Shaping a nanobody against a DUF2442 domain-containing protein

The starting design is a 115-residue nanobody that meets its target, a DUF2442 domain-containing protein from Prolixibacteraceae, with all three CDR loops and part of its framework.

Target: MKIVEEPIVDYQIKIAVTGTVILDNYKLQITFNDETKTIVDFESFLKNSQHPAIKKYLDKTNFRNFEIVDGNINWNDYDMIFPVEDLKKGQIS

Starting design: EVQLVESGGGLVQAGESLRLSCAASGSSVNFYGAGWYRQPPGKQREGVAAIYDGISPYYAESVKGRFAISKANAKNTVYLQMNSLRPEDTAVYYCKVLDEDKRYWGQGTQVTVSS

Predicted starting complex, target first:
Amino acid sequence: MKIVEEPIVDYQIKIAVTGTVILDNYKLQITFNDETKTIVDFESFLKNSQHPAIKKYLDKTNFRNFEIVDGNINWNDYDMIFPVEDLKKGQIS
Amino acid sequence: EVQLVESGGGLVQAGESLRLSCAASGSSVNFYGAGWYRQPPGKQREGVAAIYDGISPYYAESVKGRFAISKANAKNTVYLQMNSLRPEDTAVYYCKVLDEDKRYWGQGTQVTVSS
């Protein structure tokens, strides 16, 4: 009998980021472990911040330099990180 | 320049609570954000929780529902409330503060949870 990968009852699987595609401007298309995709636009959050530690990501080189760590998008060793649930909802502000 | 002083660590029994504090001082401190990290024995440092202005707090999956991060801007202090502690939470806990474009690290505080 093969191992079944499709549980009949959802056991509250923790949401995880599995991939990203960098889009124009400050948008990322984010793929999650349930294979859904969400486009998140970071522009308003970045532009409305009063903090230099966040505003530095208005430089697109800095914004695009992130890693996927432990199922989340991680900028500079947790210097900027959003709850994965907020990314999935597209609610980052 | 910013100097961080961590406190609140210690030895506790499984199921108990601890509250870590990280107080920042220095000539021009304006917290944008802070985080708590931990280094378990023999393992790499890992992020535990983070709080930033304008973002919901981040928590590692292993601590969600048990730990709560907060900050008191008037005191330039960030806290980590650790409830329902488990032996696997044993680690040196470090705070990090972002002030302007610089990171500052605390010296670490030991948390030991006995079974």
């Amino acid at each position: 009998m093969k191992i079944v990968e499709e549980p009949i009852v959802d056991y509250q699987i923790k949401i995880a980021v599995t991939g990203t595609v960098i889009l124009d401007n400050y948008k990322l298309q984010i793929t999650f472990n349930d294979e859904t995709k969400t486009i998140v636009d970071f522009e308003s959050f970045l532009k409305n911040s009063q903090h230099p530690a966040i505003k530095k990501y208005l430089d697109k080189t800095n914004f695009r330099n992130f890693e996927i760590v432990d199922g989340n998008i991680n900028w500079n060793d947790y210097d900027m990180i959003f709850p994965v649930e907020d990314l999935k909802k597209g609610q980052i502000s | 320049e910013v100097q961080l002083v961590e406190s609140g660590g210690g030895l506790v029994q499984a199921g108990e609570s601890l509250r870590l504090s990280c107080a920042a001082s220095g000539s021009s401190v304006n917290f944008y954000g802070a985080g708590w990290y931990r280094q378990p024995p023999g393992k790499q440092r890992e992020g535990v929780a983070a709080i930033y202005d304008g973002i919901s707090p981040y928590y590692a999956e292993s601590v969600k529902g048990r730990f709560a991060i907060s900050k008191a801007n008037a005191k330039n202090t960030v806290y980590l409330q650790m409830n329902s502690l488990r032996p696997e939470d044993t680690a040196v806990y470090y705070c990090k503060v972002l002030d302007e474009d610089k990171r500052y690290w605390g010296q670490g505080t030991q948390v030991t949870v006995s079974s």

All structures here are computed, and each mutation's effect is inferred from how a prediction model rates the interface, not from measurement. Numbering is sequential along each chain, not by an antibody scheme.

Much of the binder gathers around the target loop from Asp77 to Pro83. CDR2 lies along it, while the binder's Arg45, Lys96 and Arg103 form salt bridges with target Asp77 and Asp79. Binder Tyr32 covers a neighbouring patch, target His51, Ala53 and Ile54. Every mutation below is in the binder.

Q: What does P57N/R103V, spanning CDR2 and CDR3, do?

A: It ranks far worse than the start, with no reliable placement. Pro57 only grazed target Pro83, whereas Arg103 formed a salt bridge with target Asp79 and hydrogen-bonded to the Asn76 backbone. Valine's side chain can do neither, but this round cannot separate the two mutations.

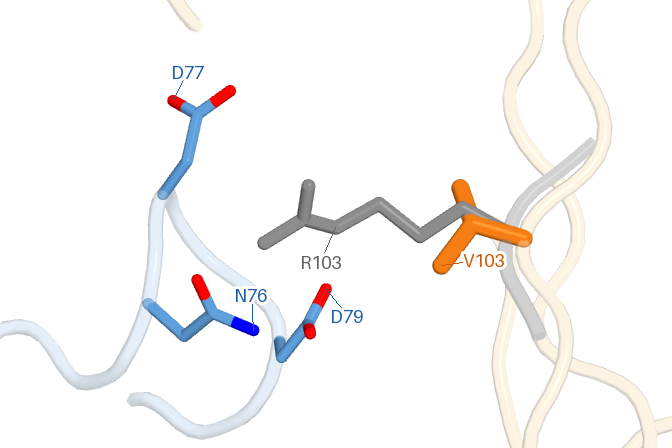
R103V near target Asn76, Asp77 and Asp79, with the old side chain gray, the new one orange and target residues blue. Each close-up shows one of several predicted models, with close polar atoms joined by dashes; a bond that most other predictions lack is treated as absent in the text.

Q: How does S56P in CDR2 fare?

A: Predicted affinity is far lower, and the docking is uncertain. Ser56 rested against target Pro83 and hydrogen-bonded to Asp86. Proline removes the hydroxyl and constrains the backbone, which may distort the loop.

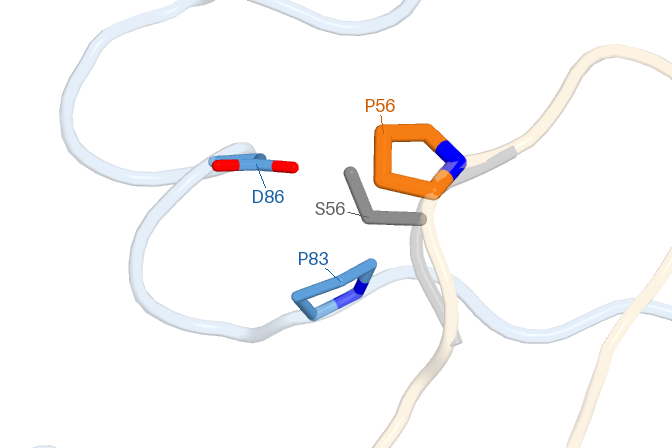
S56P beside target Pro83 and Asp86.

Q: What about D53N/E100G, in CDR2 and CDR3?

A: The pair comes out far behind in the prediction, without a dependable structure. Asp53 hydrogen-bonded to target His51, and Glu100 made a backbone-to-backbone bond with target Ala53. Lost negative charge or a floppier CDR3 could be responsible.

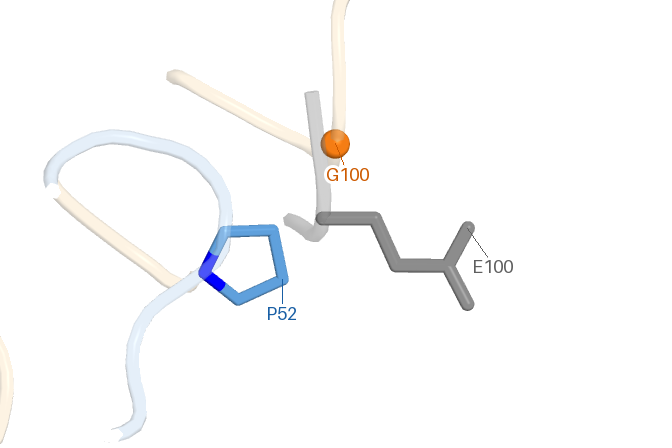
E100G near target Pro52.

Q: What happens with Y52K in CDR2?

A: The modelled interface deteriorates sharply and becomes uncertain. Tyr52 lay against target Asp79 and hydrogen-bonded to the backbone of Tyr78 and Asp79. Although lysine's charge might seem to suit an aspartate, the site probably needs the ring and its hydroxyl.

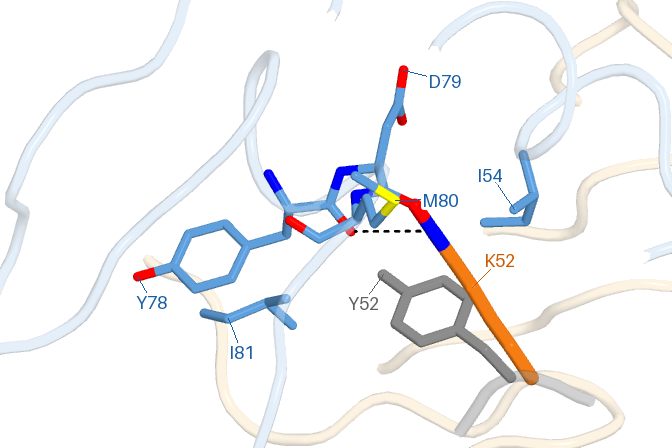
Y52K among target Ile54, Tyr78, Asp79, Met80 and Ile81.

Q: And P57V in CDR2?

A: This ranks far worse, and the model cannot settle on a placement. Pro57's faint contact with target Pro83 does not explain so large a drop.

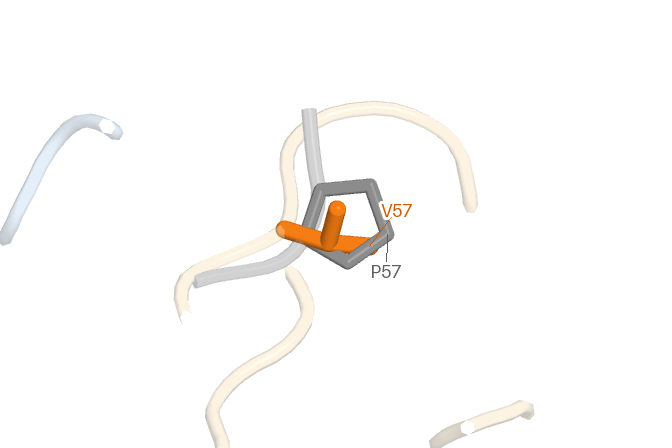
P57V laid onto the earlier design's pose, with no target residue close enough to draw.

Q: How does S56D/Y58F in CDR2 compare?

A: It ranks better and becomes the best design so far. Phe58 keeps the tyrosine's contacts with target Tyr78 and Ile81, so the hydroxyl seems dispensable. Asp56 sits against target Pro83 and Asp86, but trades serine's hydrogen bond for a like charge near Asp86. These contacts do not explain the gain, and neither mutation can be credited alone. Both carry forward.

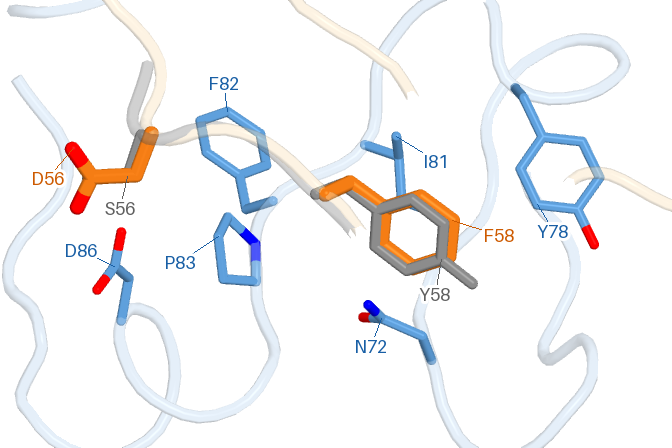
S56D/Y58F with target Tyr78, Ile81, Pro83 and Asp86.

Q: What does I55L in CDR2 do?

A: It falls far behind the best design so far in the prediction, with no trustworthy docking. Ile55 nestled against target Phe45 and Phe82. Leucine is similarly hydrophobic but branches differently, suggesting that shape matters here.

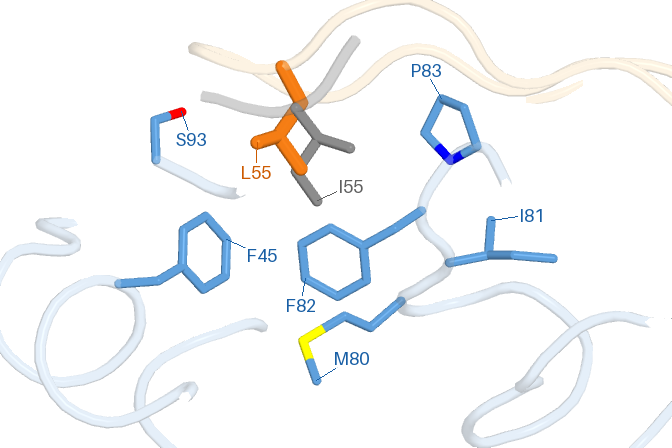
I55L laid onto the earlier design's pose, near target Phe45 and Phe82.

Q: What follows from P57I/E100R, in CDR2 and CDR3?

A: Predicted affinity is much lower, and the placement is unreliable. Pro57 only brushed target Pro83, as Glu100 did Pro52 and Ala53. Such light contacts explain little; altered loop shape or the charge reversal might contribute.

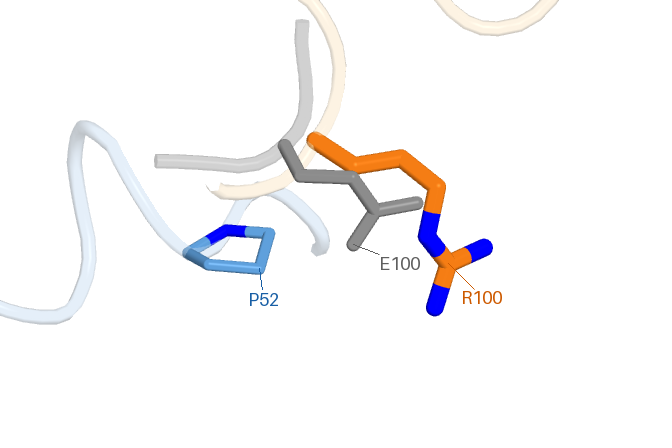
E100R laid onto the earlier design's pose, near target Pro52.

Q: What about Y32N/G54R, in CDR1 and CDR2?

A: The design ranks far worse and has no dependable pose. Tyr32 covered target His51 and Ile54, while Gly54 skimmed Phe45 and Ser93. Asparagine offers less surface and arginine may crowd a tight spot, so either could be at fault.

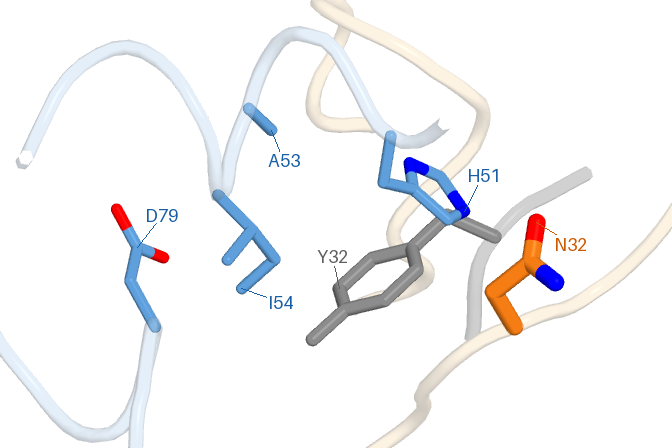
Y32N with target His51, Ala53, Ile54 and Asp79.

Q: How does I55M in CDR2 fare?

A: The modelled interface deteriorates greatly, leaving the docking unresolved. Like leucine, methionine lacks isoleucine's branch next to the backbone, which may be what fits target Phe45 and Phe82.

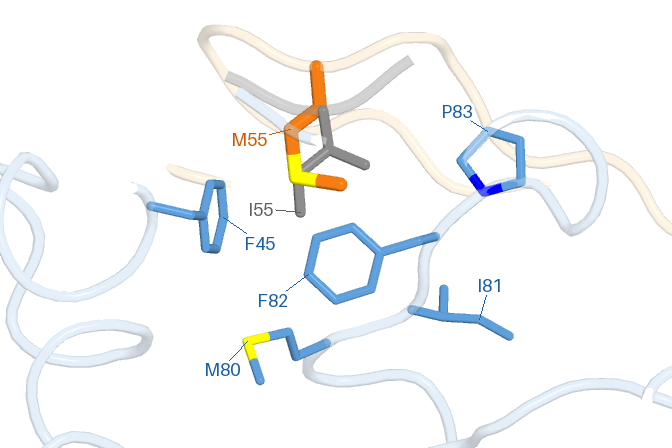
I55M beside target Phe45 and Phe82.

Q: And L98F in CDR3?

A: It comes out far behind in the prediction, with no convincing complex. Leu98 touched target Ala53 and Asp79, and a rigid ring may be too bulky between them.

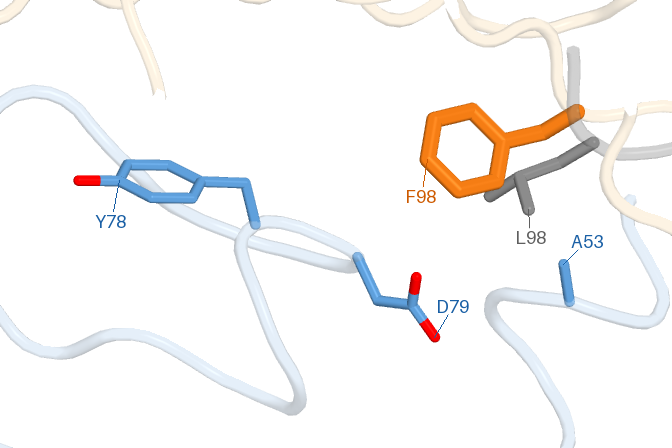
L98F near target Ala53, Tyr78 and Asp79.

Q: What does P57N in CDR2 do alone?

A: Predicted affinity is higher, and Asn57 joins the best design so far. It grazes target Pro83 just as proline did, so contacts do not explain the gain. Asparagine may permit a backbone shape that valine and isoleucine disfavor, though it is tested here alongside Asp56 and Phe58, which the valine variant lacked.

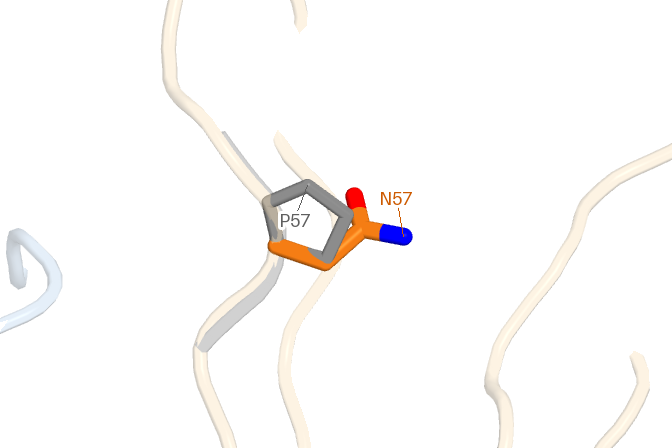
P57N, with no target residue close enough to draw.

Q: What happens with R103I in CDR3?

A: It ranks far worse than the best design so far, and its placement is uncertain. Isoleucine cannot replace Arg103's salt bridge to target Asp79. Losing that bridge could also account for the result with P57N/R103V.

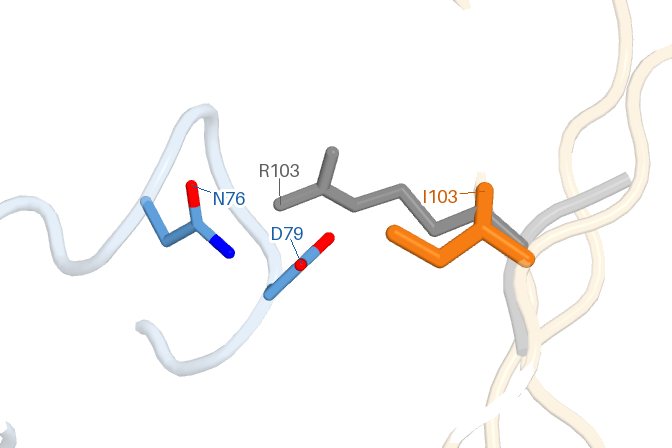
R103I near target Asn76 and Asp79.

Q: How does Y52E in CDR2 compare?

A: Predicted affinity drops steeply, with no reliable docking. Tyr52 bonded to the target's Tyr78 backbone and leaned on Asp79, which glutamate may repel. Since lysine also fared badly, losing tyrosine itself is the likelier common cause.

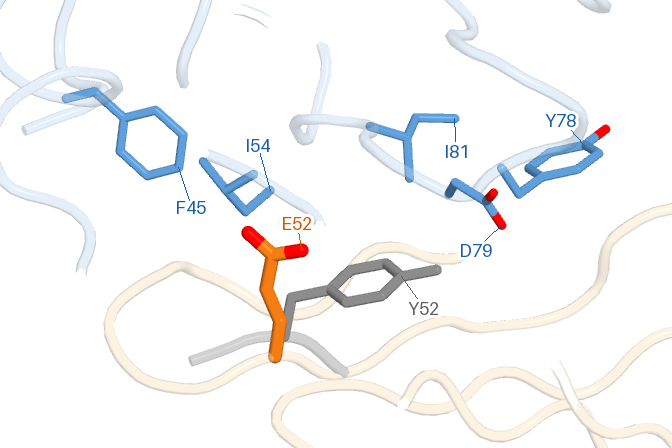
Y52E laid onto the earlier design's pose, near target Tyr78, Asp79 and Ile81.

Q: What about Y32R/F58V, in CDR1 and CDR2?

A: The modelled interface deteriorates badly and cannot be trusted. Two rings go at once: Tyr32 from target His51, Ala53 and Ile54, and Phe58 from target Tyr78 and Ile81. Lost aromatic surface is a plausible cause, though neither mutation is isolated.

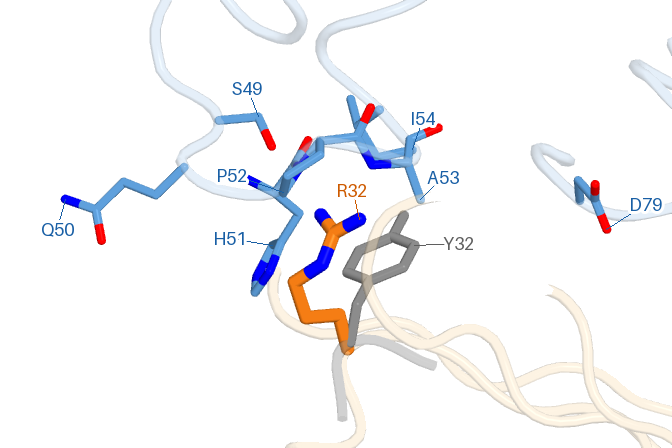
Y32R laid onto the earlier design's pose, near target His51, Ala53 and Ile54.

Q: What does D53L in CDR2 do?

A: It ranks worse. Leucine makes fuller contact with target His51, which Asp53 only brushed in the best design so far, but binder Lys96 loses its hydrogen bond to the target's Asp77 backbone. Added local contact may come at the cost of fit elsewhere.

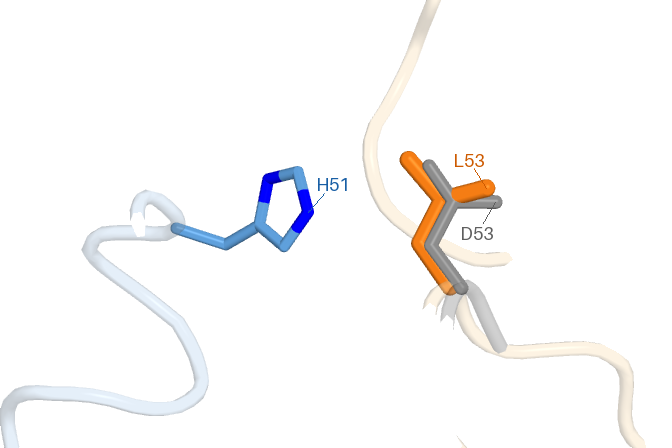
D53L beside target His51.

Q: And D53Y?

A: Tyrosine comes out far behind in the prediction, without a settled pose. Together with the leucine result, this suggests that the space beside target His51 prefers a small, acidic side chain.

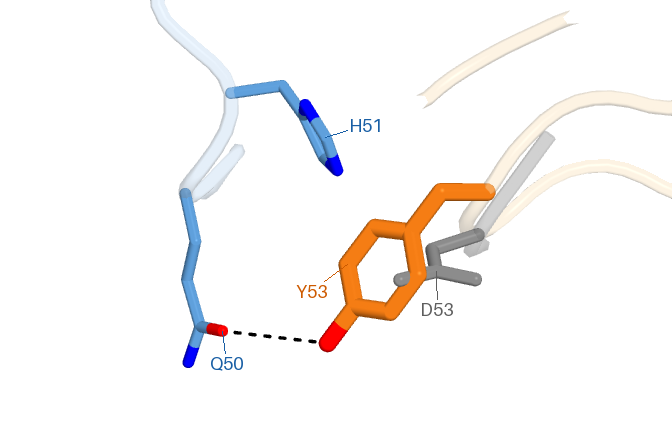
D53Y near target Gln50 and His51.

Q: How does A50M in CDR2 fare?

A: The modelled interface improves, and Met50 is kept. Alanine scarcely reached target Ile81, whereas the longer methionine lies against Tyr78. Binder Tyr52 gains contact with target Met80 and Ile81, and Tyr32 gains a hydrogen bond to the Asp79 backbone. The salt bridges from binder Arg45 to Asp77 and from Lys96 to Asp79 disappear, as does Leu98's contact with Asp79. Closer packing along the loop apparently outweighs these losses.

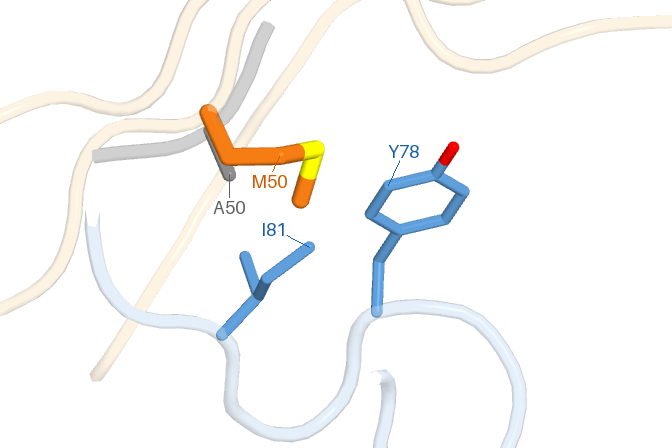
A50M with target Tyr78 and Ile81.

The best design overall carries A50M/S56D/P57N/Y58F. It ranks far better than the start, and its interface is predicted with confidence.

Final design: EVQLVESGGGLVQAGESLRLSCAASGSSVNFYGAGWYRQPPGKQREGVAMIYDGIDNFYAESVKGRFAISKANAKNTVYLQMNSLRPEDTAVYYCKVLDEDKRYWGQGTQVTVSS

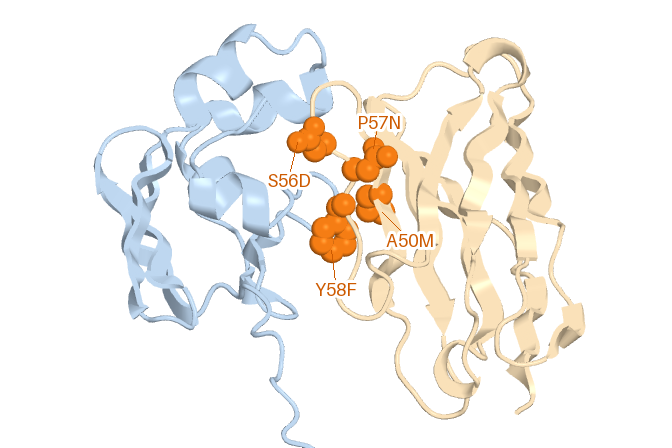
The final complex, with the target pale blue, the binder pale orange and side chains that differ from the start as orange spheres.

The predictions favor a binder that closely covers the target's Asp77 to Pro83 loop. They favor tyrosine at binder position 52 to bond with its backbone, methionine at 50 and an aromatic ring at 58 against Tyr78, and isoleucine at 55 against Phe45 and Phe82. Arg103 supplies a positive partner for target Asp79, and in the final model Lys96 does so for Asp77. Around target His51, they favor keeping binder Asp53 and, on evidence from paired mutations only, Tyr32 and Glu100. Asn57 helps and Asp56 is accepted, for reasons the contacts leave open.

They disfavor charged residues at binder position 52, proline at 56, valine at 57, added bulk at 53 or 98, hydrophobic replacements for Arg103, and even conservative swaps at 55.